Designing a minibinder for a Bradyrhizobium KilAC domain protein

The starting design is a helical minibinder of 94 residues that lays its third and fourth helices against strands and loops of its target, a phage antirepressor KilAC domain-containing protein from Bradyrhizobium. All structures and outcomes here are computed, and none is measured in the laboratory.

Target sequence, possibly one domain of the protein: MRLTPAPLHLLVAVARGARLRHVDGWFSVIKRNGDFERVHGRCVNTLIKNGLVERIDRFDWRLSDAGAAWLAANGIAAKSDKPRN

Starting design: SASMTFEELLDRLRRAVRAGASFEELLALLRRYADEGARSPDPRERRYARYARNLVNFLVREVGRLPEPERGRMAAALVEWAAEVFRRIVAEDQ

Predicted structure:
């Protein structure tokens, strides 16, 4: 399975600790550096349909084990900025 | 002028959201904090001021042109979420 740049950038951001939320019909992220971005639903849906992110609760999403494995298998380390725990 | 800590800002934002604060009221609070904190001698406080400024810029850019009542609802939801995220960042800084 191959990702185009936009879903790939989103997946890497989430792996580096970005918070991904769905509310009122749109997705957005808050990165650990405080930056905010609105994210296209199509981009997030690509990650969801391939099981690379998973819902934590009503609003929030996180990197799944499959997403972490995919990044590792493709030589794209979620390195350095990844929080402990 | 009385300075407000970032944690105090986050509590005020939560209370303002719960009280039905308008888009403009939420922006005014965030802008005041961002402006004051940008002048802080403490680099951590300057960083928190940047977070508030980033949220202002995002709200204006993405939410500001929405018609009411969508504008108020979206702003409240995003501010509440941002405050939750920022609390986690503050806790990690301790």
């Amino acid at each position: 399975m191959r990702l185009t740049p936009a879903p790939l950038h989103l997946l890497v951001a989430v792996a580096r600790g970005a918070r991904l939320r769905h509310v009122d019909g749109w997705f957005s992220v808050i990165k650990r550096n405080g930056d905010f971005e609105r994210v296209h639903g199509r981009c997030v849906n690509t990650l969801i349909k391939n099981g690379l992110v998973e819902r934590i609760d009503r609003f929030d999403w996180r990197l799944s084990d499959a997403g972490a494995a995919w990044l590792a298998a493709n030589g794209i380390a979620a390195k350095s900025d990844k929080p402990r725990n | 002028s009385a300075s407000m800590t970032f944690e105090e800002l986050l509590d005020r934002l939560r209370r303002a959201v719960r009280a039905g604060a308008s888009f403009e009221e939420l922006l005014a609070l965030l802008r005041r904090y961002a402006d004051e904190g940008a002048r802080s001698p403490d680099p951590r406080e300057r960083r928190y001021a940047r977070y508030a400024r980033n949220l202002v810029n995002f709200l204006v850019r993405e939410v500001g042109r929405l018609p009411e009542p969508e504008r108020g609802r979206m702003a409240a939801a995003l501010v509440e979420w941002a405050a939750e995220v920022f609390r986690r960042i503050v806790a990690e800084d301790q």

On binder helix 3, Tyr51 and Asn54 meet the target's Asn33 to Asp35, while Leu55, Phe58, Glu62 and Val63 cover the target's Trp26 and Phe36 to Arg38. On helix 4, Met74 rests on target Asp24 and Trp26, Trp81 lies across the strands, and Glu84 and Glu92 form salt bridges with target arginines. Every substitution below is in the binder.

1. What does Glu92Tyr, near the end of helix 4, do to the design? Result: The variant is expected to bind about as well as the starting design, which stays in place. Glu92 forms a salt bridge with target Arg32, whereas the tyrosine lies against target Lys82 and Pro83. The new packing may offset the lost charge pair, or neither may matter much.

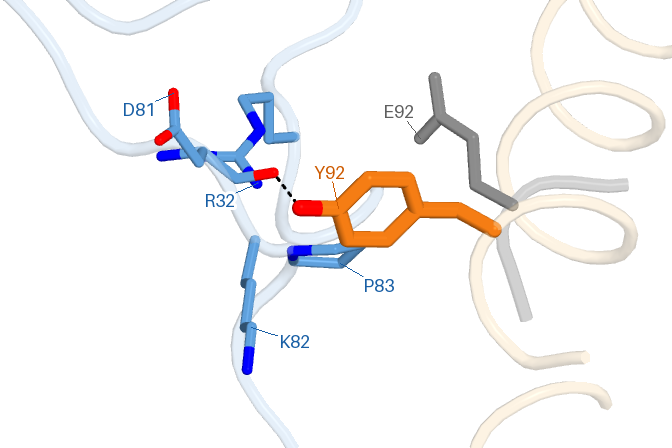
Glu92Tyr, with the old side chain in gray, the new one in orange, and target Arg32, Asp81, Lys82 and Pro83 in blue. Dashes in these pictures mark polar contacts in a single prediction; the text follows the consensus of the predictions, so the two can differ.

2. How does Met74Gly in helix 4 fare? Result: A weaker binder is expected, so Met74 stays. The methionine rests on target Asp24 and Trp26, and the glycine variant cannot be placed reliably on the target. Removing the side chain probably uncovers the tryptophan, and glycine may also loosen the helix.

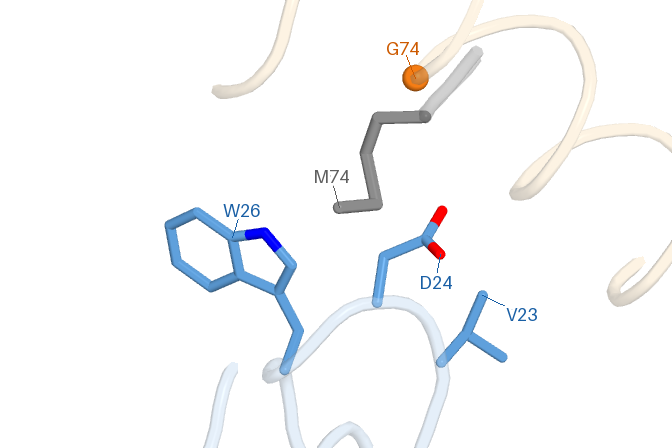
Met74Gly, shown with target Val23, Asp24 and Trp26.

3. What follows from Phe58Val in helix 3? Result: This variant is expected to be a weaker binder and is dropped. Phe58 spans target Phe36, Glu37 and Arg38, but with valine the binding arrangement is uncertain. A short, branched side chain probably cannot cover the surface that the ring reaches.

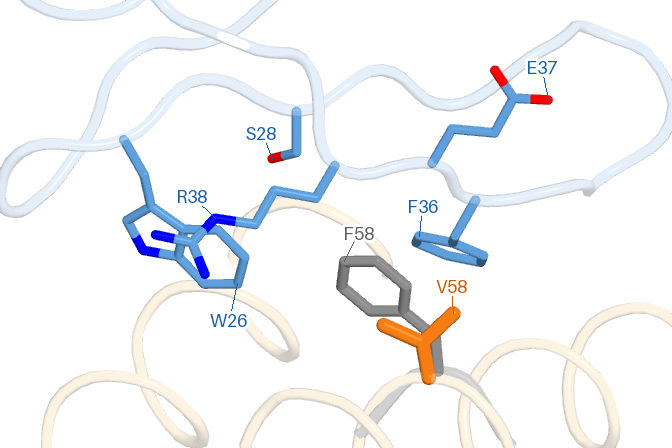
Phe58Val, with the variant laid onto the earlier design's pose, beside target Trp26, Phe36, Glu37 and Arg38.

4. What is the effect of Leu55Phe, one turn earlier in helix 3? Result: The substitution is expected to give a weaker binder, and leucine is retained. Leu55 sits against target Phe36, while the variant has no dependable predicted fit. Although aromatic rings can pack well together, this space may be too tight for another.

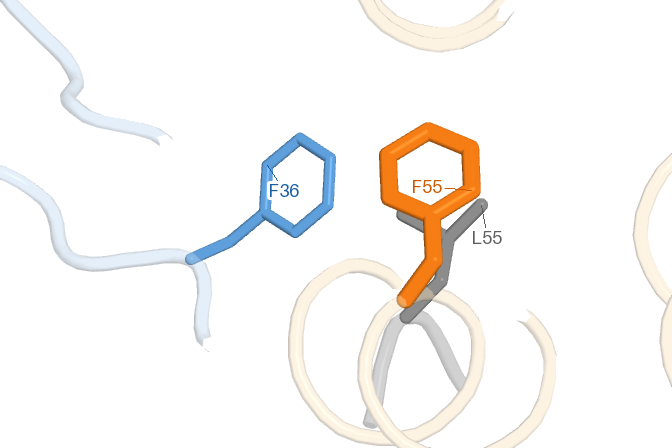
Leu55Phe next to target Phe36.

5. How does Asn54Gly in helix 3 compare with the best design so far? Result: It is expected to be a weaker binder and is set aside. Asn54 hydrogen-bonds to target Asp35. The variant's position on the target is unclear, but the loss of that bond and glycine's flexibility in a helix are both plausible causes.

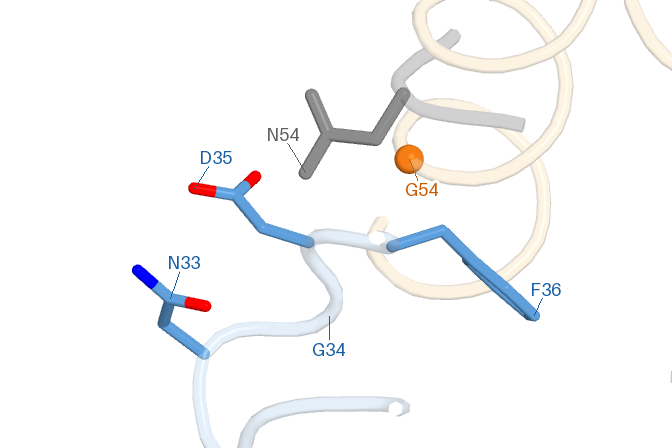
Asn54Gly with target Asn33, Gly34, Asp35 and Phe36.

6. What happens with Leu78Ile in helix 4? Result: The expectation is a weaker binder, leaving the starting design as the best so far. Leu78 only grazes target Ser28, and no trustworthy placement emerges for the variant, so the contacts do not explain the outcome. Isoleucine branches closer to the backbone and might disturb the binder's own packing.

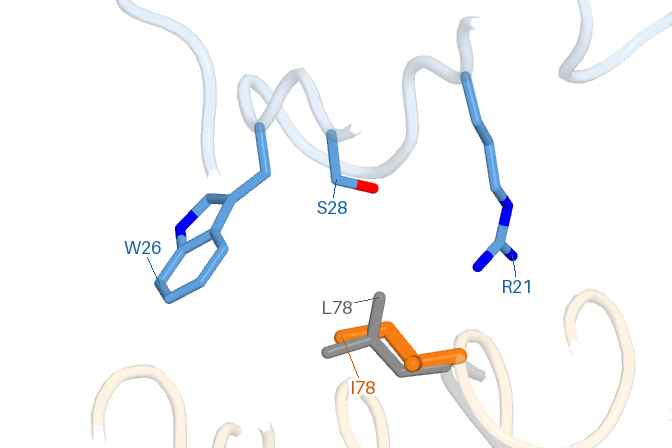
Leu78Ile with target Arg21, Trp26 and Ser28.

7. What does Tyr51Phe in helix 3 change? Result: The variant is expected to be a much stronger binder and becomes the best design so far. Both rings lie against target Asn33 and Gly34. Elsewhere, target Phe36 gains contact with binder Trp81 and loses it with binder Phe86. These small shifts do not fully explain so large a gain. Removing the hydroxyl may spare the cost of partly burying a polar group.

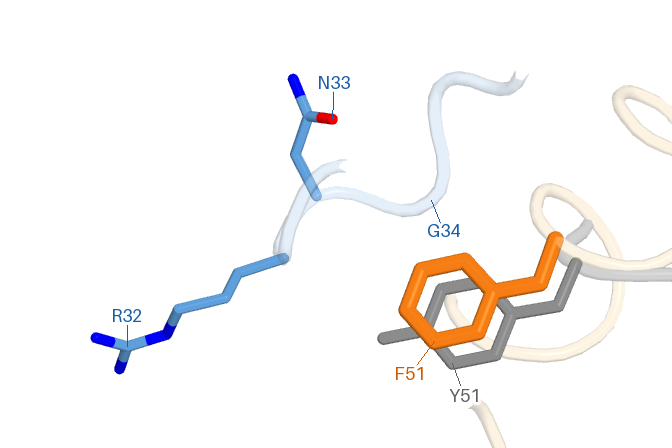
Tyr51Phe beside target Arg32, Asn33 and Gly34.

8. With Phe51 in place, what does Ile89Trp in helix 4 do? Result: A stronger binder is expected, and the substitution is carried forward. Isoleucine touches target Arg32, while tryptophan extends along target Ile30, Lys31 and Arg32. Binder Phe86 also comes to rest on target Ile30. The broad ring probably helps by covering more nonpolar surface where the strand enters the loop.

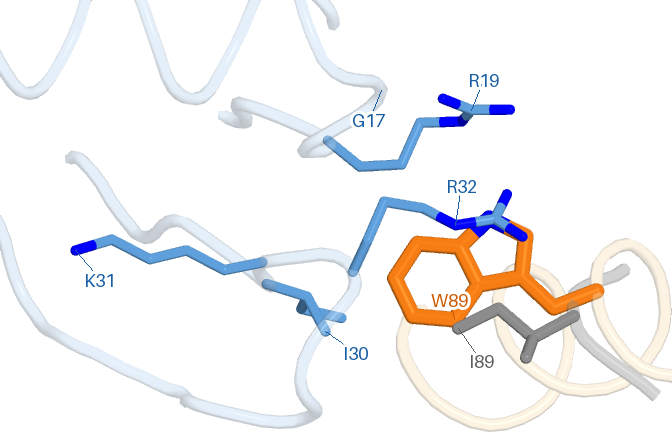
Ile89Trp with target Gly17, Arg19, Ile30, Lys31 and Arg32.

9. How does the design respond to Ala77His in helix 4? Result: It is expected to be a stronger binder, so His77 joins Phe51 and Trp89 in the best design so far. Alanine makes no lasting contact with the target. Histidine hydrogen-bonds to target Arg21 and lies against target Val23 and Phe59. A ring with polar nitrogens seems to suit this mixed polar and nonpolar patch.

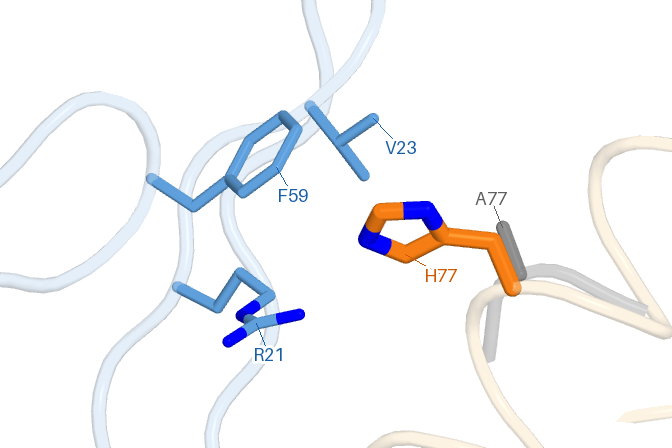
Ala77His with target Arg21, Val23 and Phe59.

10. What comes of Trp81Met in helix 4? Result: This variant is expected to be a much weaker binder and is not kept. Trp81 covers target Arg19, Arg21, Ser28, Val29, Ile30 and Phe36, of which methionine retains only Arg21 and Ile30. Among other shifts, binder His77 loses its hydrogen bond to target Arg21, and binder Leu66 leaves target Trp26. A slim, flexible chain apparently cannot replace a broad ring across these strands.

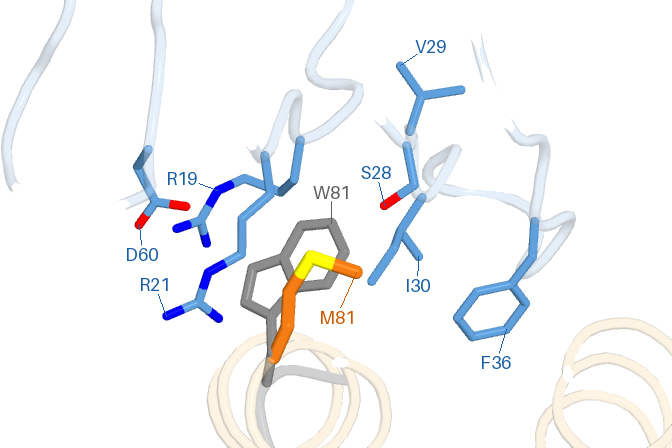
Trp81Met among target Arg19, Arg21, Ser28, Val29, Ile30 and Phe36.

11. What about Trp81Asp at the same position? Result: A much weaker binder is expected, and tryptophan stays. Aspartate forms a salt bridge with target Arg21 and touches target Val23, but gives up most of the ring's packing. Binder His77 exchanges its contacts with target Arg21, Val23 and Phe59 for a hydrogen bond to target Asp24. The charge pair and new contacts elsewhere seem unable to repay the lost surface coverage.

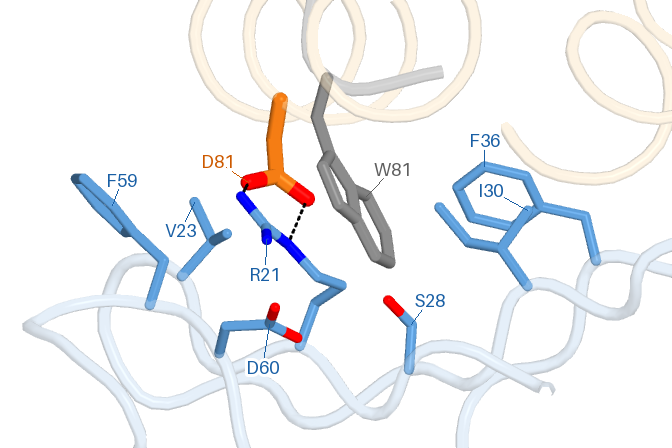
Trp81Asp among target Arg21, Val23, Ser28, Ile30, Phe36 and Phe59.

12. How does Asp35Ala, in the binder's helix 2, affect the design? Result: Predicted binding is essentially unchanged, and the substitution is not adopted. Neither side chain makes a persistent contact with the target, which probably explains why removing the charge matters so little.

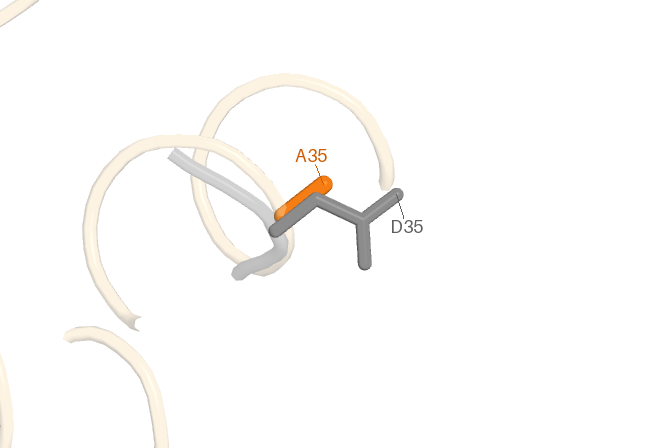
Asp35Ala in the binder, with no target residue close enough to be drawn.

13. What is the outcome of Arg88Pro in helix 4? Result: The variant is expected to be neither a stronger nor a weaker binder, so Arg88 remains. The arginine sits near the like charge of target Arg19, whereas proline has no regular partner on the target. Relief of repulsion may be offset by proline's strain on the helix, or both effects may be small this near the chain's end.

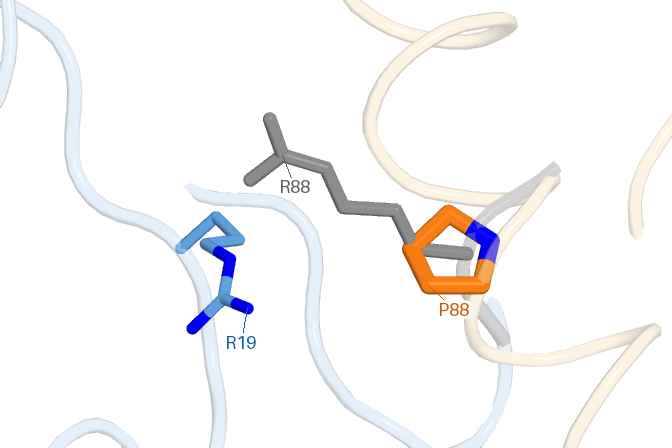
Arg88Pro with target Arg19.

14. How does Trp81Phe compare with the best design so far? Result: It is expected to be a weaker binder and is discarded. Phenylalanine keeps the tryptophan's contacts except target Val29. Binder Leu78 and Glu84 gain contacts, but binder His77 loses target Arg21 and Phe59, and binder Glu62 loses target Arg38. The setback is smaller than with methionine or aspartate, suggesting that a flat ring helps here and the larger one fits best.

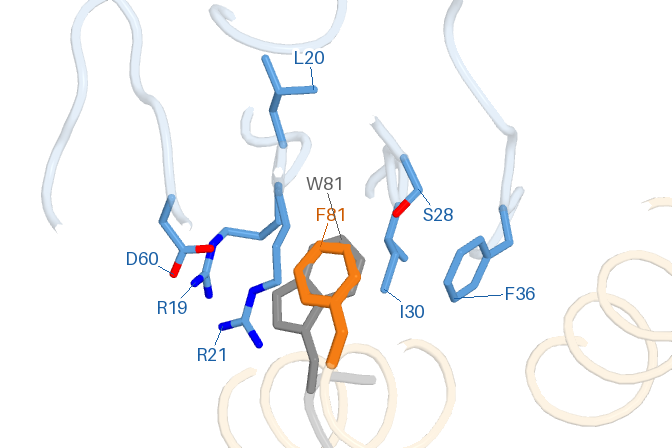
Trp81Phe among target Arg19, Arg21, Ser28, Ile30 and Phe36.

15. What does Phe51Met do in helix 3? Result: A binder of similar strength is expected, and Phe51 is retained. The ring lies against target Asn33 and Gly34, while methionine only brushes Gly34, and binder Arg47 gains contact with target Pro83. Since methionine serves about as well, the earlier gain at this position may owe more to removing tyrosine's hydroxyl than to any need for a ring.

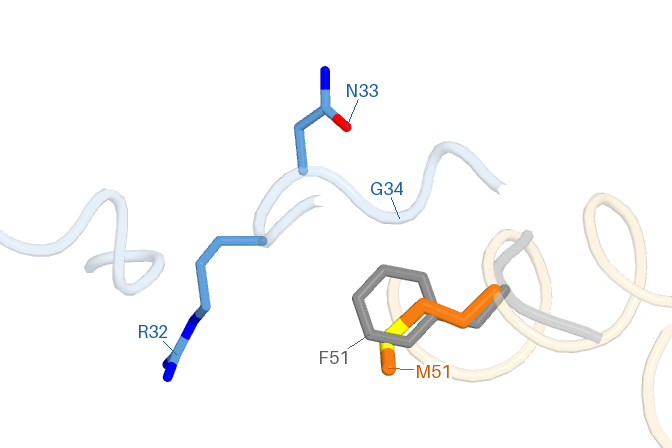
Phe51Met beside target Arg32, Asn33 and Gly34.

16. What is the effect of Asn54Ser in helix 3? Result: The variant is expected to bind about equally well, so Asn54 stays. In the best design so far, the asparagine touches target Gly34 and hydrogen-bonds to its backbone. Serine bonds to the backbone of target Gly34 and Phe36. Together with the glycine result in the starting design, this suggests that a small hydrogen-bonding side chain is enough.

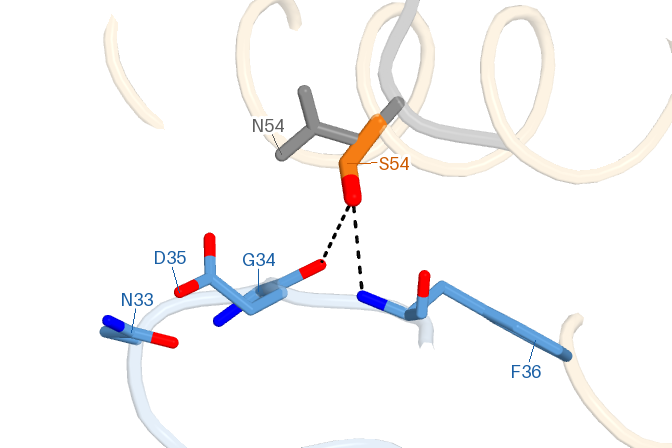
Asn54Ser with target Asn33, Gly34, Asp35 and Phe36.

The best design overall is variant 9, which carries Tyr51Phe, Ala77His and Ile89Trp. It is expected to be a much stronger binder than the starting design, and its interface is predicted with confidence.

Final design: SASMTFEELLDRLRRAVRAGASFEELLALLRRYADEGARSPDPRERRYARFARNLVNFLVREVGRLPEPERGRMAAHLVEWAAEVFRRWVAEDQ

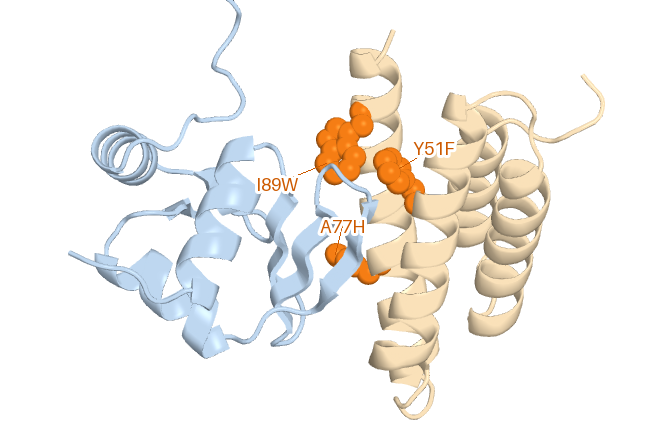
The whole final complex, with the target in pale blue, the binder in pale orange, and the side chains that differ from the start as orange spheres.

For this target, the predictions favor broad side chains laid across its strands. On binder helix 4, they favor tryptophan at 81, reaching from target Arg19 and Arg21 to Ile30 and Phe36, and another at 89, along target Ile30 to Arg32. Histidine at 77 combines packing with a hydrogen bond to target Arg21, and methionine at 74 covers target Trp26. On helix 3, they favor phenylalanine at 58 and leucine at 55 against target Phe36, a nonpolar phenylalanine or methionine at 51, and an asparagine or serine at 54 that can bond to the target's backbone.

The predictions argue against glycine at binder positions 54 and 74, tyrosine at 51, phenylalanine at 55, valine at 58 and isoleucine at 78, while the substitutions tried at 35, 88 and 92 make little difference. They especially disfavor giving up the ring at 81, even in exchange for a salt bridge.